Variants of a minibinder against a Salinimicrobium SpoU rRNA methylase family protein

Target, a SpoU rRNA methylase family protein from Salinimicrobium (possibly a single domain): MIQLSHDAIPFKEKKFPIVLVLDSITGPANVGSLFRLADAFSIEKMIFCGSSFSDLNSSRVKRTARATIKNVISEEQESAVDACRKLAQEGYSILALEISEGSLPVDSLKYDRFEKIALVLGNENSGIDEEVLKLADEHLHINMFGKNSSMNVAQAAGIALFEITKSLQPVK

Starting binder: SPEREEDEEEEQDLLWKLDFFRRLLRLLRGFEEENAAAGKTAAARAFRNLARRAEAIIRRIEAALREVRARLAAQ

Here is the predicted structure of the unmutated complex.
Amino acid sequence: MIQLSHDAIPFKEKKFPIVLVLDSITGPANVGSLFRLADAFSIEKMIFCGSSFSDLNSSRVKRTARATIKNVISEEQESAVDACRKLAQEGYSILALEISEGSLPVDSLKYDRFEKIALVLGNENSGIDEEVLKLADEHLHINMFGKNSSMNVAQAAGIALFEITKSLQPVK
Amino acid sequence: SPEREEDEEEEQDLLWKLDFFRRLLRLLRGFEEENAAAGKTAAARAFRNLARRAEAIIRRIEAALREVRARLAAQ
């Protein structure tokens, strides 16, 4: 059993330079799962944009997110486009998680070339706003054995965050 | 000594990574189970593969942690 000390405790003070931008994520279960992801991956914050479901007192959000809501910084912005422009001005690289012409598999990049990352997630049905896709520095997708099966947006975000954070914290 | 300080920094880095990947492994196993229960076998397989990768990373961190602690005990 490892004895814990103040300096030896791996806790949430360290954060990856990653922000999640939620472009009209409307499902409360997806929001709750994204809180679990944001907490588990130690990201900086979540930004709720457009018609995203942001009632954090909802029983469905609380049931899915459990205790993670208090650990995760969250903000609301009316527009994903404006949120991404502000983040770009702050030095964030804008990465859109959506299959598009020219998109790259999430496991094909080395993410340490990006100083700070804004990962954009789109509406469960309609995807990411076209203006956000136009300003994004990269478009990323999940390879699923060449099949065209759809994946829940929060779970796709989990795969993407795994690859990004693994790339940023290599274990040698 | 400079060597001890370097080893102590390595130990703290490894402990942070160990906690991070252990938390991540639990999340990945949960997603695997949820997708398997919903009959989404391709998604469940994807999360199982990520869980296996996280397990391998944890084993490497545990081995590196044993090595650094042995060096610290010898100093």

All structures are computational predictions, and each effect is calculated from the modelled interface rather than measured.

1. Gln12Tyr + Trp16Leu, made with the starting binder as the template, is predicted to be strongly deleterious. In the template, Trp16 of the binder's first helix lies against target Lys14, Phe16 and Gln169, while Gln12 has no consistent partner. The mutant cannot be placed reliably on the target, so its contacts are unknown. Loss of the broad indole surface is the likelier cause, although neither replacement is tested alone here. The template is retained.

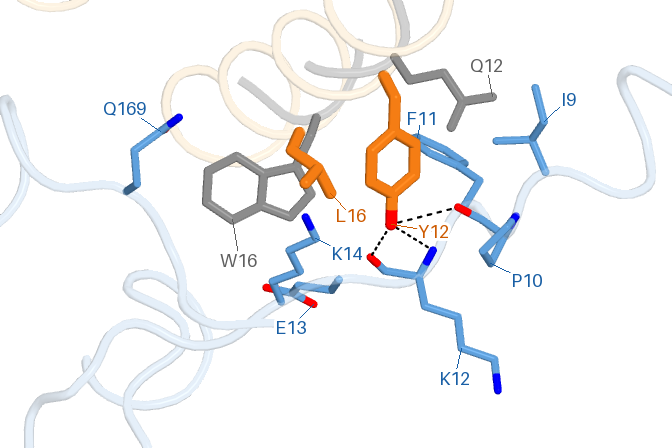
Gln12Tyr + Trp16Leu near target Phe11, Lys14 and Gln169, with old side chains in gray, new ones in orange and target residues in blue. The close-ups each come from a single predicted structure, whose polar contacts are dashed; the text follows the consensus of the predictions, so the two can differ.

2. Ala46Ile is predicted to be neutral. Ala46, in the binder's second helix, only grazes target Ile159, whereas isoleucine rests against both Ile159 and Met144. Elsewhere, binder Leu15 meets target Ile9 and binder Asp19 meets target Phe11. A larger aliphatic group seems suited to these nonpolar neighbours, and the contacts do not explain the lack of a gain. Ala46 is kept.

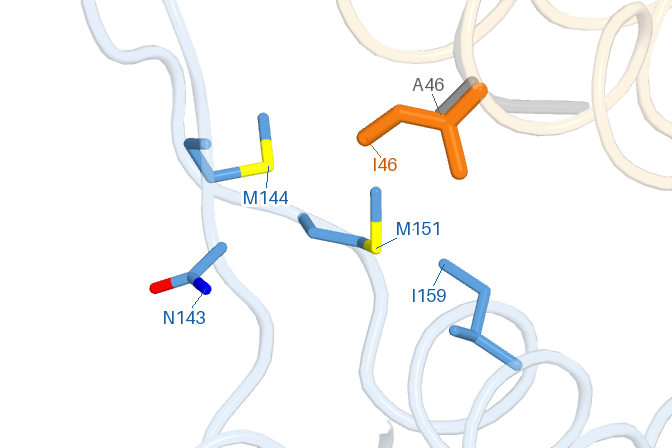
Ala46Ile with target Asn143, Met144, Met151 and Ile159.

3. With Arg53Gln, predicted binding is improved. Arg53, in the second helix, lies on target Phe162 and forms a salt bridge with target Glu163, but it also brings a positive charge close to target Lys166. Glutamine preserves the Phe162 contact, gives up the salt bridge and hydrogen bonds to Lys166. Turning a repulsion into a hydrogen bond probably outweighs the lost ion pair. This mutant becomes the template.

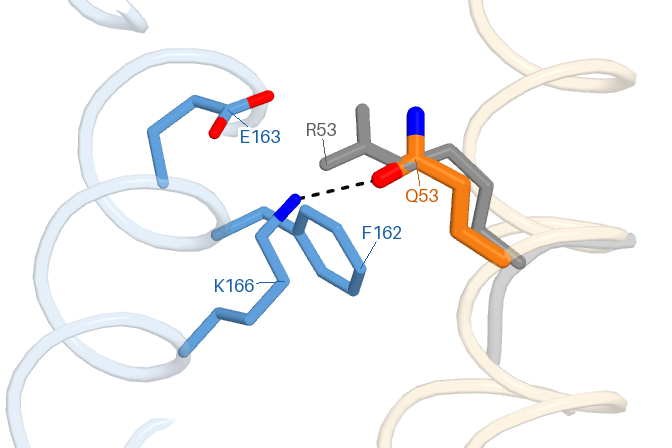
Arg53Gln with target Phe162, Glu163 and Lys166.

4. Ala43His gives a predicted gain. The alanine, in the second helix, scarcely reaches target Met144 and Gln155. Histidine extends to target Asn148 and Met151, packing against both and hydrogen bonding to Asn148. A ring that combines a flat face with polar nitrogens plausibly suits this partly polar loop. Elsewhere, binder Asp13 gains a salt bridge with target Lys14 and binder Phe31 settles against target Gln155, while the salt bridge from binder Glu34 to target Arg36 is lost. His43 is carried forward.

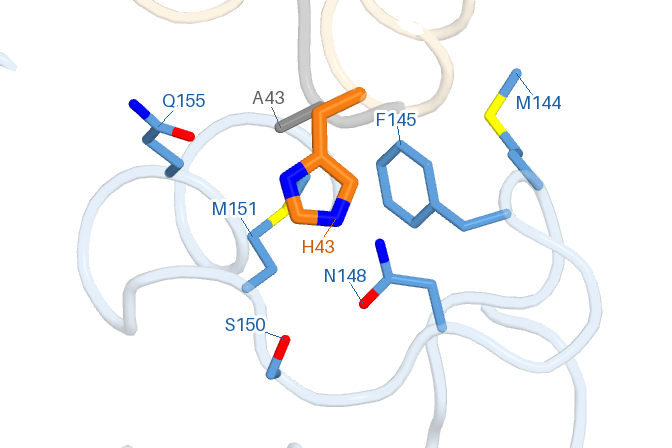
Ala43His among target Met144, Asn148, Met151 and Gln155.

5. Gln12Arg leaves predicted binding unchanged. Gln12 brushes target Pro10 and Phe11, and arginine finds no lasting partner, which suggests that the position is peripheral. This is consistent with Trp16Leu causing the loss in mutant 1, though arginine cannot show how tyrosine would behave. The template keeps Gln12.

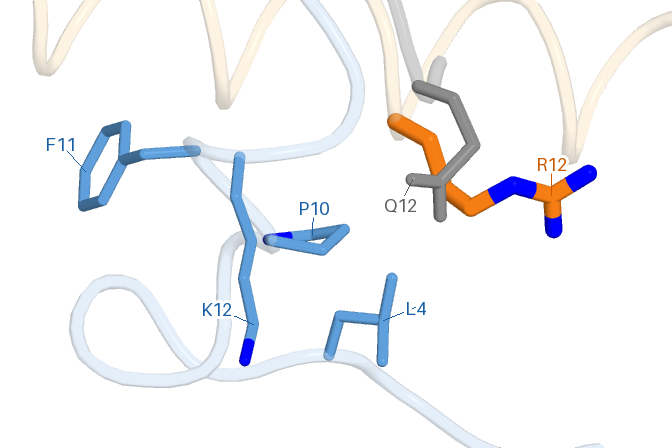
Gln12Arg with target Leu4, Pro10, Phe11 and Lys12.

6. Ala70Arg is predicted to be harmless, with no benefit. The position lies near the end of the second helix, where neither side chain makes a persistent contact with the target. The added charge presumably faces solvent, and the replacement is not adopted.

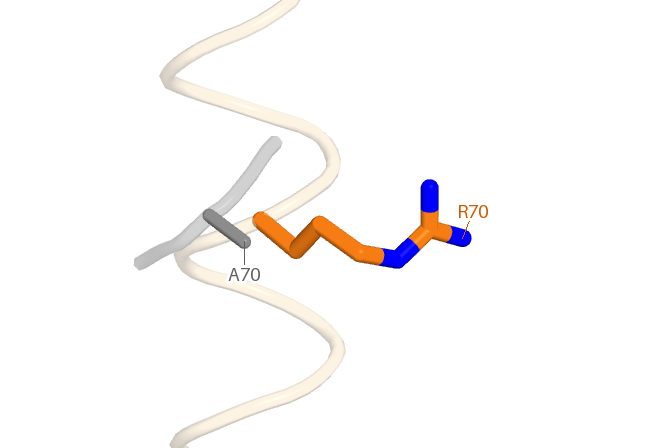
Ala70Arg, with no target residue near enough to be drawn.

7. Asp19Ile + Phe21Tyr is predicted to be beneficial. Both positions are in the first helix. Asp19 has no regular partner, whereas isoleucine packs against target Phe11, giving that aromatic loop residue a nonpolar surface in place of a carboxylate. Phe21 skims target Lys166, Gln169 and Val171, and tyrosine extends these light contacts to Phe162 and Thr165. The Ile19 contact is the clearer structural change, but the contributions of the two replacements cannot be separated. Both enter the template.

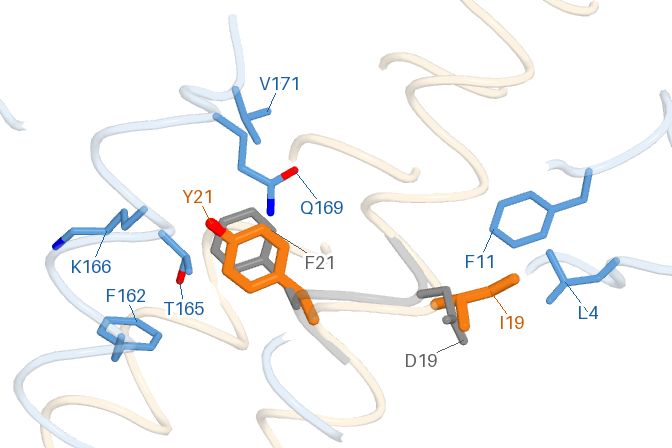
Asp19Ile + Phe21Tyr with target Phe11, Phe162, Thr165, Lys166, Gln169 and Val171.

8. Leu24Val is predicted to be helpful. In the template, Leu24 of the first helix sits against target Ala40 and Phe41, whereas valine contacts Phe41 and Phe162. Binder Tyr21 and Ala54 also come to rest on target Phe162. The shorter side chain may let both binder helices settle more closely around this ring while keeping the site hydrophobic, so fit appears to matter more than bulk. Val24 is carried forward.

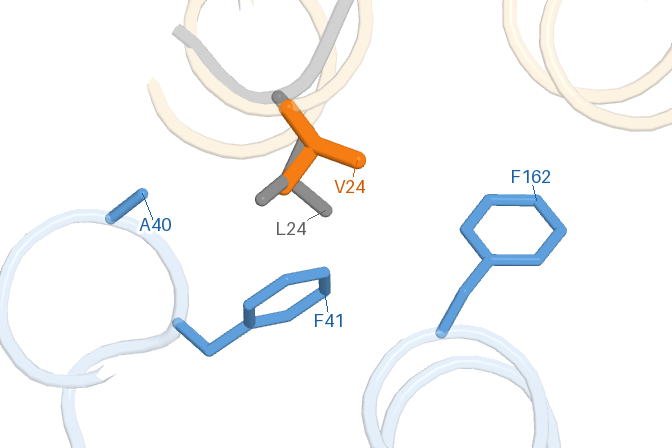
Leu24Val beside target Ala40, Phe41 and Phe162.

9. Lys17Val produces neither a predicted gain nor a loss. Lys17, in the first helix, lies along target Gln169 and hydrogen bonds to the backbone of target Pro170. Valine keeps the packing but has no side-chain donor, and binder Tyr21 and Ala54 lose their contacts with target Phe162. The hydrogen bond may be worth little because water can substitute for it. Lys17 stays in the template.

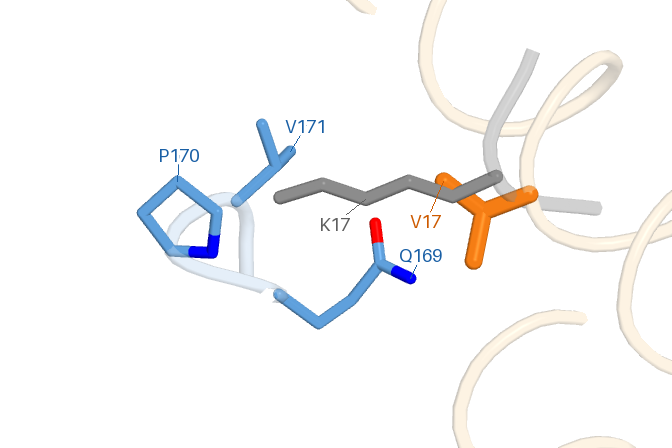
Lys17Val with target Gln169, Pro170 and Val171.

10. Lys17Tyr is predicted to be neutral. Tyrosine exchanges the backbone hydrogen bond for wider packing across target Gln169, Pro170 and Val171. Binder Arg60 gains a hydrogen bond to the backbone of target Lys172, and binder Tyr21 loses its packing on target Phe162. Lysine, valine and tyrosine all contact Gln169 and fare alike, suggesting that this site accepts varied chemistry. The template is unchanged.

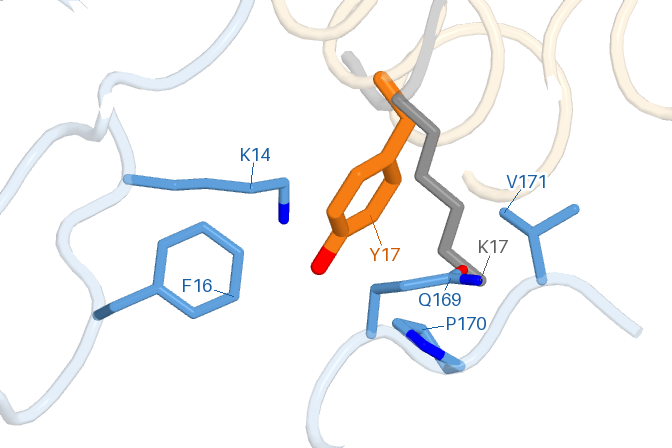
Lys17Tyr with target Lys14, Phe16, Gln169, Pro170 and Val171.

11. For Phe31Trp + Ala37Arg, predicted binding is essentially unchanged. Phe31, in the first helix, rests on target Leu37 and Gln155, and tryptophan adds Ala154 and Gly158 to these partners. Binder Leu27 also gains a contact with target Phe41. Binder position 37 does not engage the target as either alanine or arginine. The site seems to have room for the larger ring, but the added contacts bring no net advantage in this pairing. Neither replacement is kept.

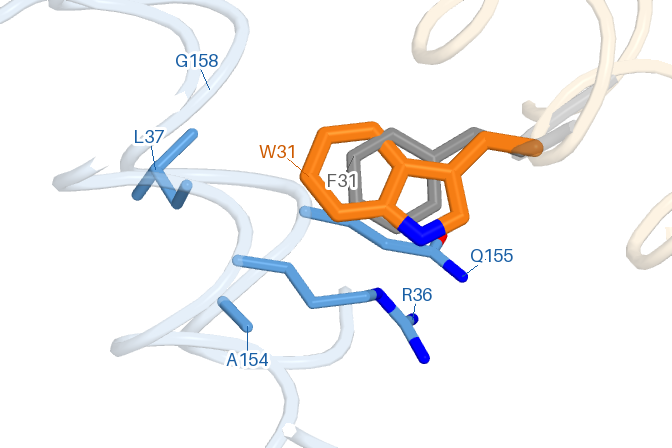
Phe31Trp among target Arg36, Leu37, Ala154, Gln155 and Gly158.

12. Ala42Phe has no appreciable predicted effect. Ala42, in the second helix, makes only glancing contact with target Met144 and Phe145, and the same is true of phenylalanine. These hydrophobic neighbours would suit an aromatic ring, but the position probably does not direct it into close packing with them. Ala42 is retained.

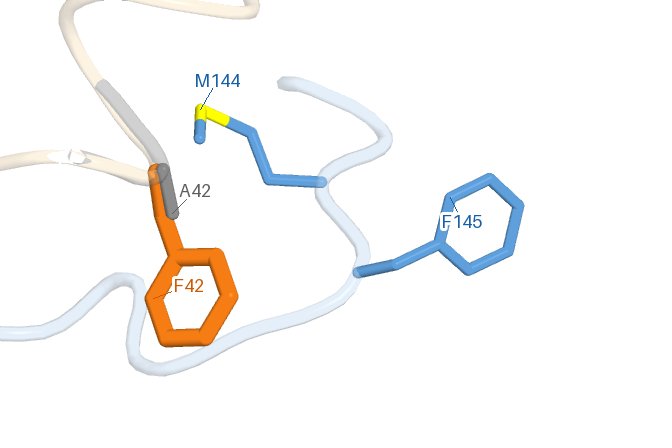
Ala42Phe near target Met144 and Phe145.

13. Leu18Glu + Phe47Trp is predicted to be neutral overall. Leu18, in the first helix, contacts target Leu4, and glutamate abandons that contact. Phe47, in the second helix, lies on target Met151, Gln155 and Ile159, whereas tryptophan meets Ala154, Gln155 and Gly158. The binder also shifts on the target. Its Leu27 gains target Arg36 and Ala40, its Phe31 moves from target Gln155 to Ser33, its Leu28 leaves target Phe162, and its Asn35 no longer hydrogen bonds to target Gln155. Gains and losses may cancel, and the effect of either replacement alone is unknown. The template is retained.

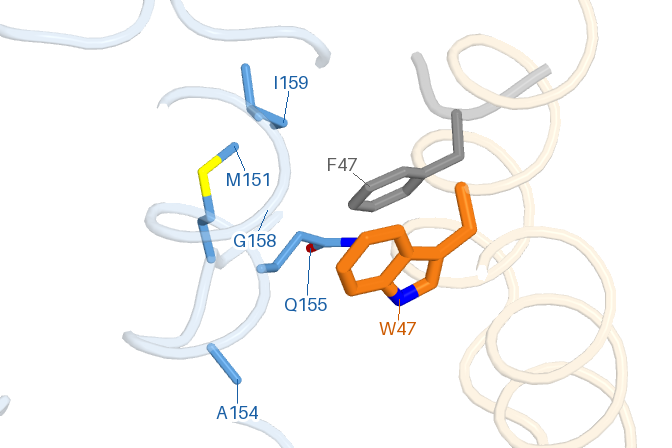
Phe47Trp with target Met151, Ala154, Gln155, Gly158 and Ile159.

14. Ile57Lys leaves predicted binding about the same. At this second-helix position, both side chains lie against target Lys166 and Val171, so the methylene groups of lysine probably stand in for isoleucine. Binder Arg60 gains packing on target Val171 and a hydrogen bond to the backbone of target Lys172, while binder Tyr21 and Ala54 disengage from target Phe162. As in mutant 9, those Phe162 contacts are lost without net cost, so they may not fully explain mutant 8. Ile57 is kept.

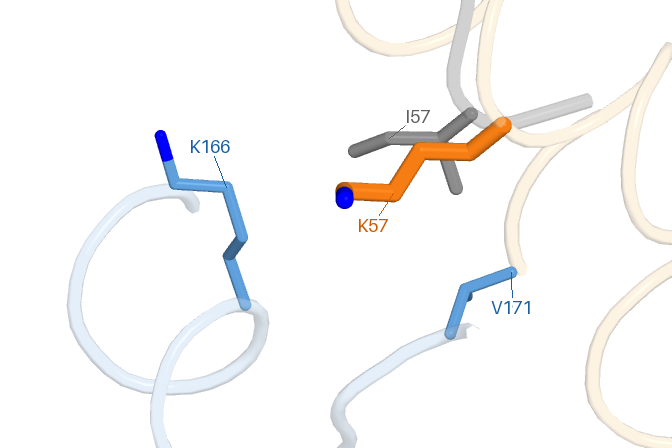
Ile57Lys beside target Lys166 and Val171.

15. Phe20Ser results in a predicted loss. Phe20, in the first helix, sits among target Phe16, Phe41, Thr165 and Gln169, bridging segments that are far apart in sequence. Serine replaces this packing with a hydrogen bond to the backbone of target Ala40. Binder Arg23 loses its own bond to that backbone, binder Lys17 its bond to target Pro170, and binder Tyr21 its contact with target Phe162. Binder Gln12 and Leu15 now meet target Phe11, and Gln12 bonds to the backbone of target Lys12, but these peripheral contacts evidently do not compensate. A small polar side chain probably leaves the aromatic site unfilled. Phe20 is retained.

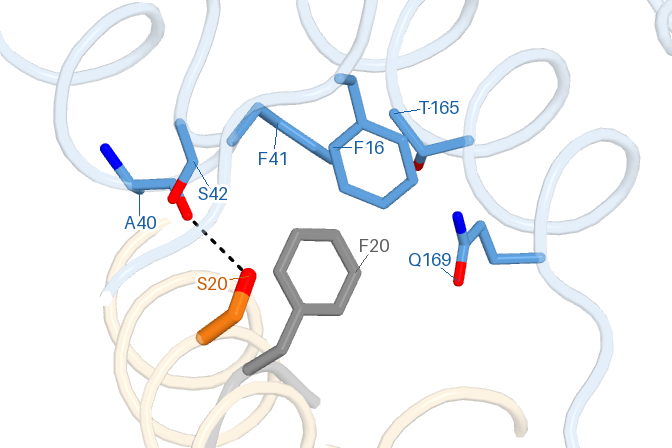
Phe20Ser among target Phe16, Ala40, Phe41, Thr165 and Gln169.

The best design is mutant 8, which carries Asp19Ile + Phe21Tyr + Leu24Val + Ala43His + Arg53Gln. Its predicted binding is greatly improved over that of the starting binder, and its interface is modelled with confidence.

Final binder: SPEREEDEEEEQDLLWKLIFYRRVLRLLRGFEEENAAAGKTAHARAFRNLARQAEAIIRRIEAALREVRARLAAQ

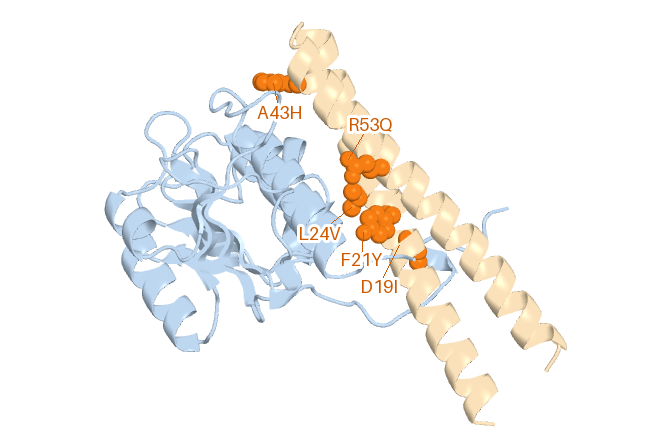
The final complex, with the target in pale blue, the binder in pale orange and the side chains that differ from the starting binder as orange spheres.

Taken together, the predictions favor a binder that covers the hydrophobic helical surface formed by target Leu37, Phe41, Ile159 and Phe162. Binder Phe20, Val24, Leu27, Leu28, Phe31, Phe47 and Leu50 supply this packing. Position 20 favors an aromatic ring over a small polar group, and position 24 favors compact valine over leucine. Positions 31 and 47 accept tryptophan in the double mutants examined, with no predicted advantage over phenylalanine. Binder Trp16, which lies on target Phe11 and Lys14 in the final model, probably also needs to remain large and aromatic.

Around this core, the predictions favor an uncharged hydrogen-bonding residue such as glutamine at binder position 53, next to target Lys166, and histidine at binder position 43, against target Met144 and Met151. Binder Ile19 and Tyr21 are favored as a pair. The His43 bond to target Asn148 and the Ile19 contact with target Phe11 do not persist in the final model, so the mechanisms of those gains remain tentative.

The changes to avoid are shrinking the aromatic side chain at binder position 20, and probably at 16, and placing arginine at position 53 beside the positive charge of target Lys166. Larger hydrophobic groups at binder positions 42 and 46, arginine at 12 or 70, and the alternatives examined at 17 and 57 are tolerated but bring no predicted gain.